Interviewer: One residue stands out on this face of L-ectoine synthase, an enzyme that makes the protective solute ectoine: a loop phenylalanine between a tyrosine and a glycine. Here are the two chains, each numbered straight through from its first residue.
Target, L-ectoine synthase: MTLLLLSAAISAAPINLEQMVAPSDLDNIKVVPLTSNQDASQFLIYVKKSVPLHIHKEHSEMVYIVDGEGQMQLGDKTFTIKKGDFVKIDENTPHGVKVTSSQPLKVLSTQTPEYFGKDKHRVDNHE
Starting nanobody, the first template: EVQLVESGGGLVQAGGSLRLSCAASGSTISDNSVGWYRQAPGKQRVVVASIIGGVLIKYSNSVKGRFTISRDNAKNTVYLQMNSLKPEDTAVYYCWLQTLEVLDYWGQGTQVTVSS

Structure prediction before any mutation:
């Protein structure tokens, strides 16, 4: 019991994102917070089906694809994203994804500056 | 349909306490992002406290140490305990829920007025 209470205290130890597993009952999206301070907030996000087109008005986002594959819209462009890809998403840039792999898309998402929960704004085809 | 109903607002003297409640229906709060925002007269609506992804708690700097956000998943209800209230806390307080599909829902708001 006490050894598990030190897991947060060893947050400086590495976290292997490839070894983290999506919930067995994943419906579409699961957000797993990793770190958050005044400079940045980081999340591991699983996506089974899709993420609707949206923007961030007050944050830049950088994503790294840990696993899976999908079709991403970024601004006016559409392209495949896959394991190993890095994508920068500037403020007010419409973006969304449709998962094409059988396993969920697993992404490391970094929001800058600190994220407080409401800076995702749904749009209809770039609105 | 998703509905959010706030309660617990009112008039209180500076230094006092209030507890706001937000009962959600039509969506569970357990994995979604939920929180409290406030809007003072002539100002934009700003974050007070939030629970992101069911586990990450964030507070605005102006309320840290005085306010506590909490939840009861069995009652599908989120709370804001407001202690050591100041006149600058006077605002309409809104409950907010954003689904993982990026759908936003707001309550009607509840007025909190802190008199000196």
């Amino acid at each position: 019991m006490t050894l598990l209470l030190l897991s947060a205290a060893i947050s400086a130890a590495p976290i292997n994102l490839e070894q983290m597993v999506a919930p067995s009952d994943l419906d579409n999206i699961k957000v797993v917070p990793l770190t958050s301070n005044q400079d940045a907030s980081q999340f591991l996000i699983y996506v089974k089906k899709s993420v609707p087109l949206h923007i961030h008005k007050e944050h830049s986002e950088m994503v790294y694809i840990v696993d899976g594959e999908g079709q991403m819209q970024l601004g006016d462009k559409t392209f495949t994203i896959k394991k190993g890809d890095f994508v920068k998403i500037d403020e007010n840039t419409p973006h969304g994804v449709k998962v094409t792999s059988s396993q969920p898309l697993k992404v490391l998402s970094t929001q800058t500056p600190e994220y407080f929960g409401k800076d995702k704004h749904r749009v209809d085809n770039h609105e | 349909e998703v509905q959010l109903v706030e309660s617990g607002g009112g008039l209180v003297q500076a230094g006092g306490s209030l507890r706001l409640s937000c009962a959600a229906s039509g969506s569970t709060i357990s994995d979604n992002s939920v929180g409290w925002y406030r809007q003072a007269p002539g100002k934009q609506r700003v974050v007070v406290a939030s629970i992101i992804g069911g586990v990450l708690i964030k507070y605005s700097n102006s309320v840290k140490g005085r306010f506590t956000i909490s939840r009861d998943n069995a009652k599908n209800t989120v709370y804001l305990q407001m202690n050591s209230l100041k006149p600058e806390d006077t605002a309409v307080y809104y409950c907010w829920l954003q689904t993982l599909e990026v759908l936003d829902y707001w309550g009607q708001g509840t007025q909190v007025t802190v008199s000196s």
What surrounds that phenylalanine, F116?

Designer: In the starting model, the binder's V47, I52 and K58 pack against the target's F116, and the side chain of S50 hydrogen-bonds to its backbone. Around it, the target offers a greasy patch (P33, F43), several positive side chains (K30, K118, K120, R122) and one acid, E114. Everything here, structures and effects alike, is computed from predicted interfaces, not measured.

Interviewer: The first candidate has three mutations: D to S at position 31 in CDR1, and L to I at positions 100 and 103 in CDR3. What happens?

Designer: It is predicted to bind much worse, so the template stays. In the template, D31 forms a salt bridge with the target's K30, L100 packs on I29 and L103 on R122. None of the three replacements is placed reliably in the new model. Serine has no charge to offer K30, which may contribute, but the mutations can't be separated.

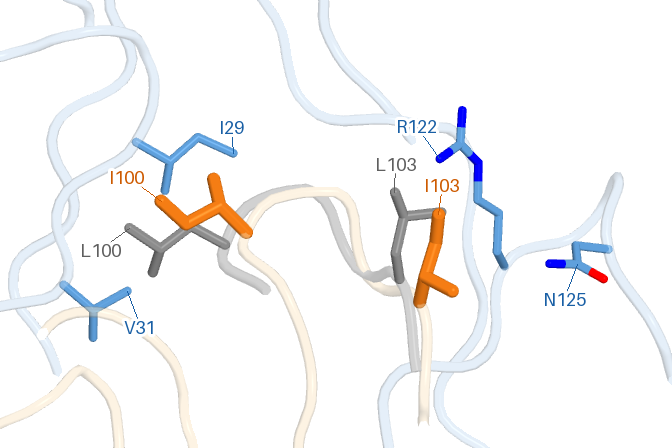
L to I at positions 100 and 103, with the old side chains in gray, the new ones in orange and the target's I29, V31, R122 and N125 in blue. Here and below, any dashes link polar atoms that lie close in one sampled model; the text counts only contacts that most of the models share.

Interviewer: Next, a single mutation in CDR2: L to N at position 56.

Designer: Predicted binding is much weaker, and the template is unchanged. L56 sits against the target's P33, S36 and F43. The model gives N56 no dependable position there. Probably a polar amide is a poor substitute for a greasy side chain beside proline and phenylalanine.

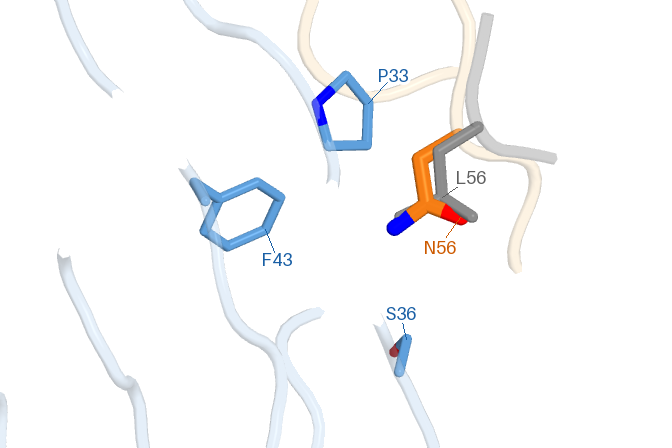
L to N at position 56, beside the target's P33, S36 and F43.

Interviewer: Now L to D at position 103, on its own.

Designer: This one scores level with the template, which therefore stays. L103 packs on the target's R122, while D103 forms a salt bridge with it. Opposite charge seems to make up for the lost packing.

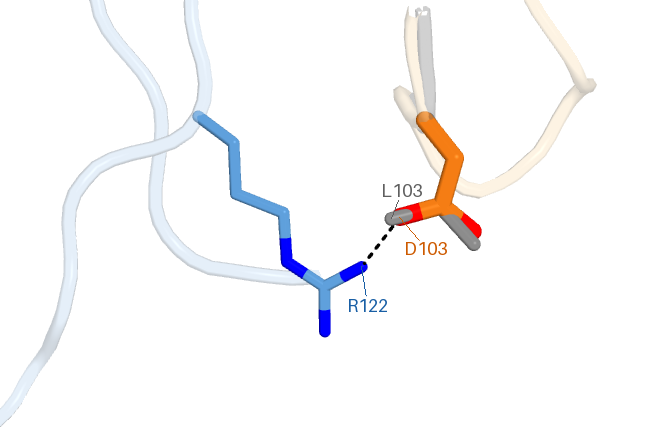
L to D at position 103, facing the target's R122.

Interviewer: And L to P at the same position, 103?

Designer: The predicted effect is strongly negative, and the template stands. The packing on the target's R122 is no longer modelled with any confidence. Proline's rigid ring restricts the chain, so it may disturb the CDR3 loop itself.

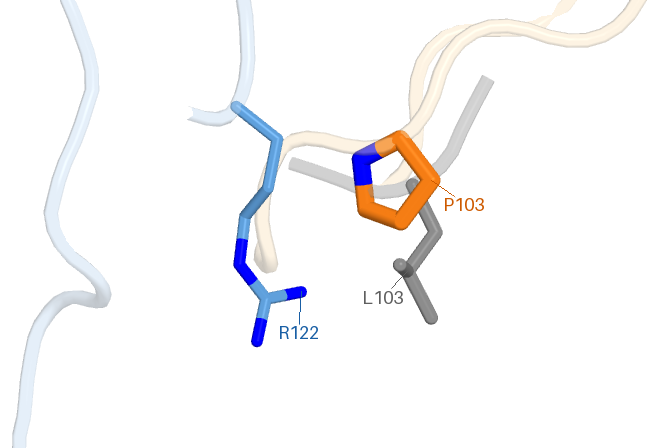
L to P at position 103, near the target's R122.

Interviewer: The next candidate changes Q to W at position 98, also in CDR3.

Designer: It scores far below the template, so it isn't carried forward. The side chain of Q98 hydrogen-bonds to the backbone of the target's K120, whereas W98 has no trustworthy placement. Tryptophan is much bulkier than glutamine, and a lack of room is a plausible reason.

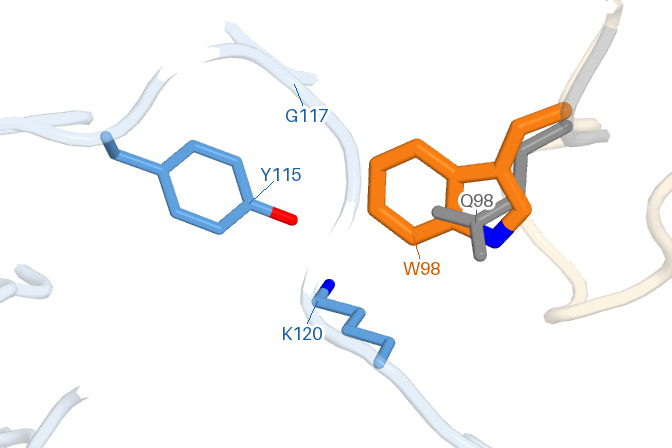
Q to W at position 98, near the target's Y115, G117 and K120.

Interviewer: Three together now: D to E at position 31, S to Y at position 50 and L to F at position 56.

Designer: Predicted binding is far weaker, and the template remains. It has D31 paired with the target's K30, S50 hydrogen-bonded to the backbone of F116, and L56 packed on P33, S36 and F43. All three new side chains lack a reliable pose. Each is larger than the one it replaces, so crowding is possible, but no single mutation can be blamed.

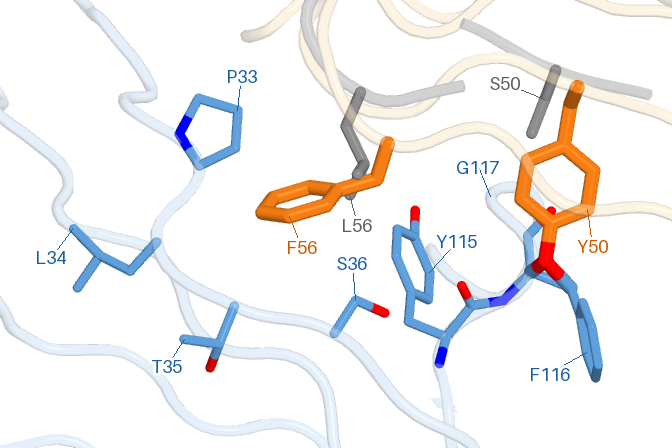
L to F at position 56 and S to Y at position 50, with the target's P33, L34, T35, S36, Y115, F116 and G117.

Interviewer: Another trio: K to L at position 58 and Y to W at position 59, both in CDR2, plus Q to D at position 98.

Designer: The candidate is predicted to bind worse, and the template holds. K58 has a salt bridge with the target's E114, a hydrogen bond to S36 and packing on E114 and F116; L58 keeps only the packing on F116. Position 59 merely grazes F116 before and after. D98 trades its backbone hydrogen bond for a salt bridge with K120. Nearby, I52 loses Y115 and L56 loses F43, though D104 adds packing on K118. Losing the lysine's charge opposite E114 is a likely cost, though not an isolated one.

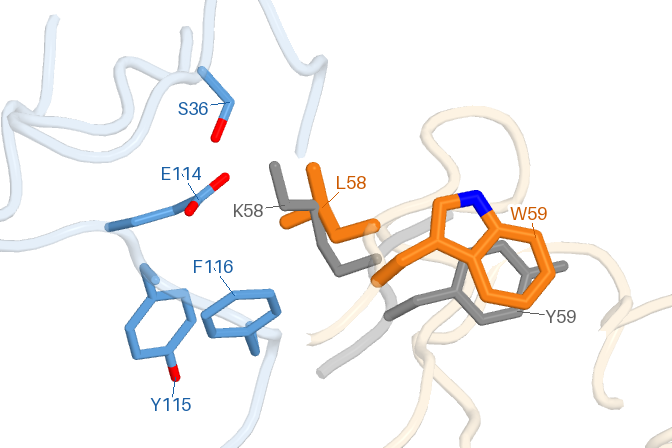
K to L at position 58 and Y to W at position 59, around the target's S36, E114, Y115 and F116.

Interviewer: What about K to T at position 58 alone?

Designer: Much worse, according to the prediction; the template is kept. The model no longer holds residue 58 confidently against the target's S36, E114 and F116. Threonine is short and uncharged, so it can't replace the salt bridge to E114, which probably matters here.

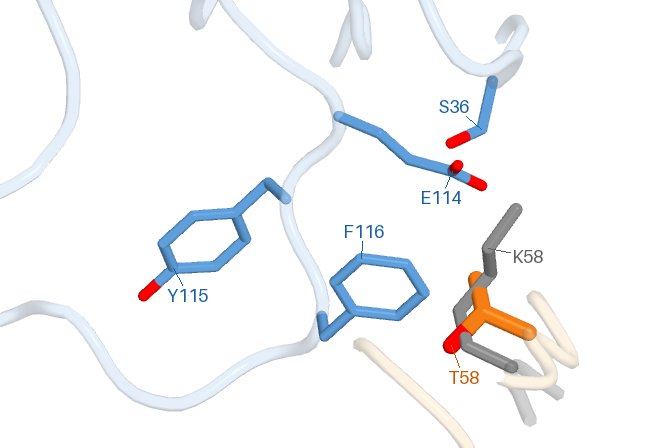
K to T at position 58, near the target's S36, E114, Y115 and F116.

Interviewer: Back to position 103, this time L to N.

Designer: Predicted binding is essentially unchanged, and the template stays as it is. N103 exchanges packing on the target's R122 for a hydrogen bond to it. A polar partner appears to serve this arginine about as well as a greasy one.

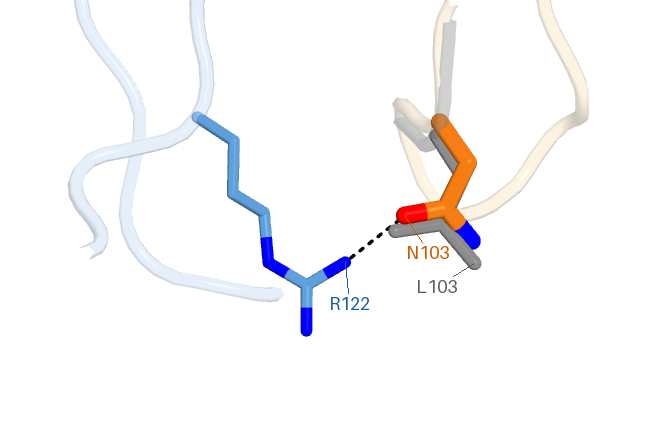
L to N at position 103, facing the target's R122.

Interviewer: Next come S to G at position 33 in CDR1, L to I at position 56 and D to K at position 104 in CDR3.

Designer: This candidate scores far below the template, which survives. S33 has no lasting target contact to lose, but L56 packs on the target's P33, S36 and F43, and D104 forms a salt bridge with K118. None of the new residues settles into a confident pose. Lysine at 104 would set positive against positive at K118, a reasonable suspect, though the three mutations arrive together.

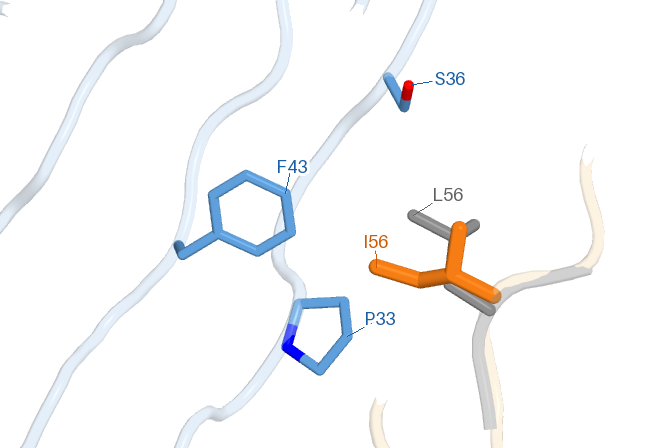
L to I at position 56, laid onto the earlier design's pose, with the target's P33, S36 and F43.

Interviewer: Then G to E at position 53, in CDR2.

Designer: The predicted effect is negative, so the template doesn't change. G53 lies at the edge of the contact with the target's V31, and E53 isn't confidently placed. A charged side chain is probably unwelcome beside greasy V31.

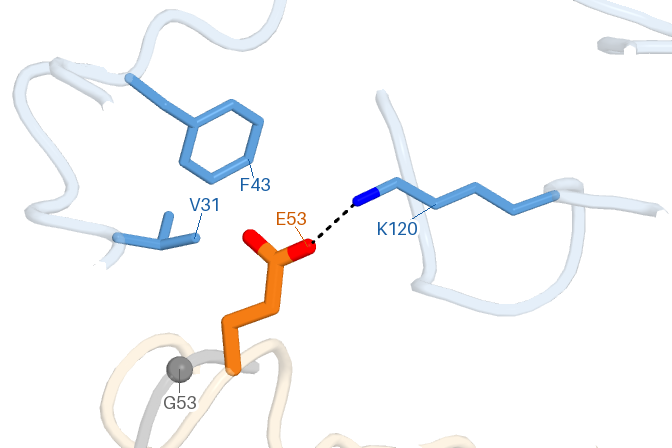
G to E at position 53, near the target's V31, F43 and K120.

Interviewer: Position 53 again, G to F, along with Y to H at position 59 and D to N at position 104.

Designer: Predicted binding is weaker, and the template is retained. F53 does gain packing on the target's V31, F43 and Y115, but I52 loses its own packing on F43. H59 drops a marginal contact with F116. N104 gives up the salt bridge with K118 and only brushes K120 and E127. That lost charge pairing may outweigh the new aromatic contacts, but the candidate doesn't isolate it.

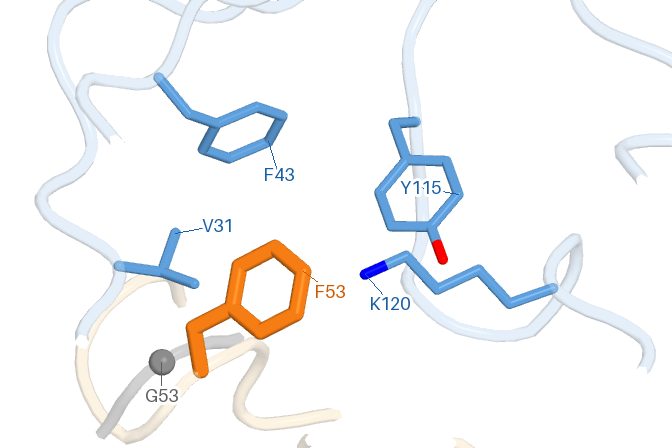
G to F at position 53, among the target's V31, F43, Y115 and K120.

Interviewer: Now S to N at position 33, by itself.

Designer: It is predicted to bind better and becomes the new template. S33 makes no steady contact, whereas the side chain of N33 hydrogen-bonds to the backbone of the target's G117 and packs on that glycine. Q98 also picks up a hydrogen bond to the backbone of K118. The longer, polar asparagine can apparently reach what serine doesn't.

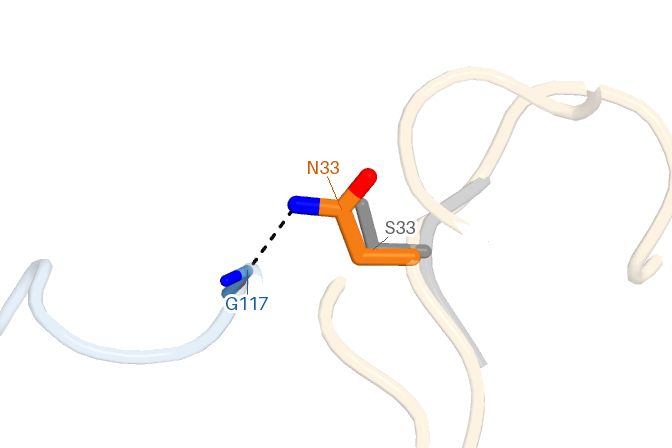
S to N at position 33, beside the target's G117.

Interviewer: On that N33 template, three mutations: G to A at position 53, Q to E at position 98 and L to D at position 103.

Designer: The combination scores above the template and replaces it. A53 packs on the target's V31 and P33. E98 keeps the hydrogen bonds to the backbones of K118 and K120, adds one to Y115 and packs on both lysines. D103 swaps packing on R122 for a salt bridge. There are costs: N33 loses its contacts with G117, and V102 exchanges H121 for H54. The added contacts at 53 and 98 may explain the gain, but the credit can't be divided.

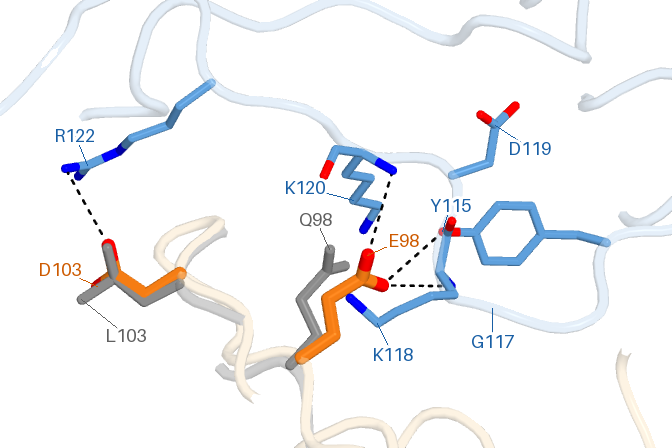
Q to E at position 98 and L to D at position 103, with the target's Y115, G117, K118, D119, K120 and R122.

Interviewer: From there, E to L at position 98.

Designer: Predicted binding is stronger again, and this candidate becomes the template. L98 gives up every hydrogen bond E98 makes, yet still packs on the target's K118 and K120. Meanwhile N33 regains its hydrogen bond to the backbone of G117 and its packing there, and V102 touches H121 again. Those recovered contacts may be what pays for the lost ones.

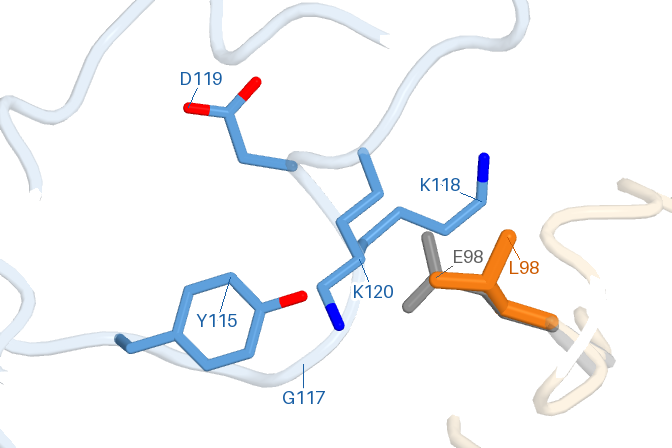
E to L at position 98, near the target's Y115, G117, K118, D119 and K120.

Interviewer: So which design comes out best overall?

Designer: That same one. It differs from the starting nanobody by N33, A53, L98 and D103, and is predicted to bind far better than it.
Best design: EVQLVESGGGLVQAGGSLRLSCAASGSTISDNNVGWYRQAPGKQRVVVASIIAGVLIKYSNSVKGRFTISRDNAKNTVYLQMNSLKPEDTAVYYCWLLTLEVDDYWGQGTQVTVSS

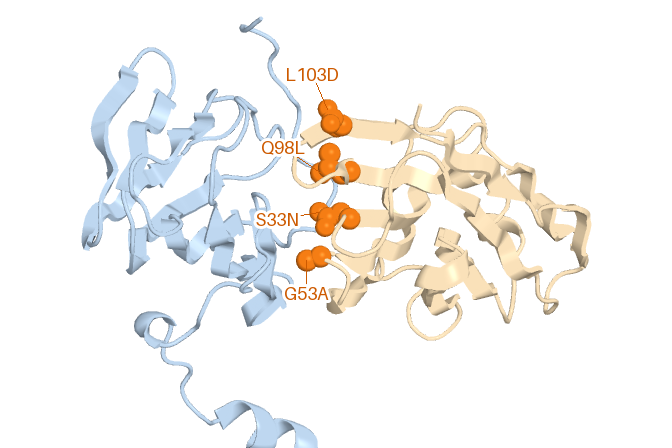
The whole complex, with the target in pale blue, the binder in pale orange and the side chains at positions 33, 53, 98 and 103 as orange spheres.

Interviewer: What does this target want from a binder?

Designer: The predictions favor a greasy centre with charges matched around it. V47, I52 and K58 cover the target's F116, and L56 fills the patch by P33 and F43; asparagine at 56 is strongly disfavored, while phenylalanine and isoleucine fail only in combinations. Position 58 wants a lysine facing E114: threonine alone is much worse, and leucine is worse in company.

Acids suit the positive rim. D31 faces K30 and D104 faces K118, though every change at those two comes with others, so their individual weight is unproven. At 103, facing R122, aspartate, asparagine and leucine look interchangeable in the starting design, but proline should be avoided.

At 33, asparagine is favored over serine for reaching G117. Position 53 seems to prefer something small: alanine appears in a better combination, glutamate alone is worse, and phenylalanine is worse alongside other mutations. At 98, leucine is favored over glutamate, and tryptophan is best avoided. Other contacts, such as W96 on G117 and K118, persist in the final model but are never tested by mutation.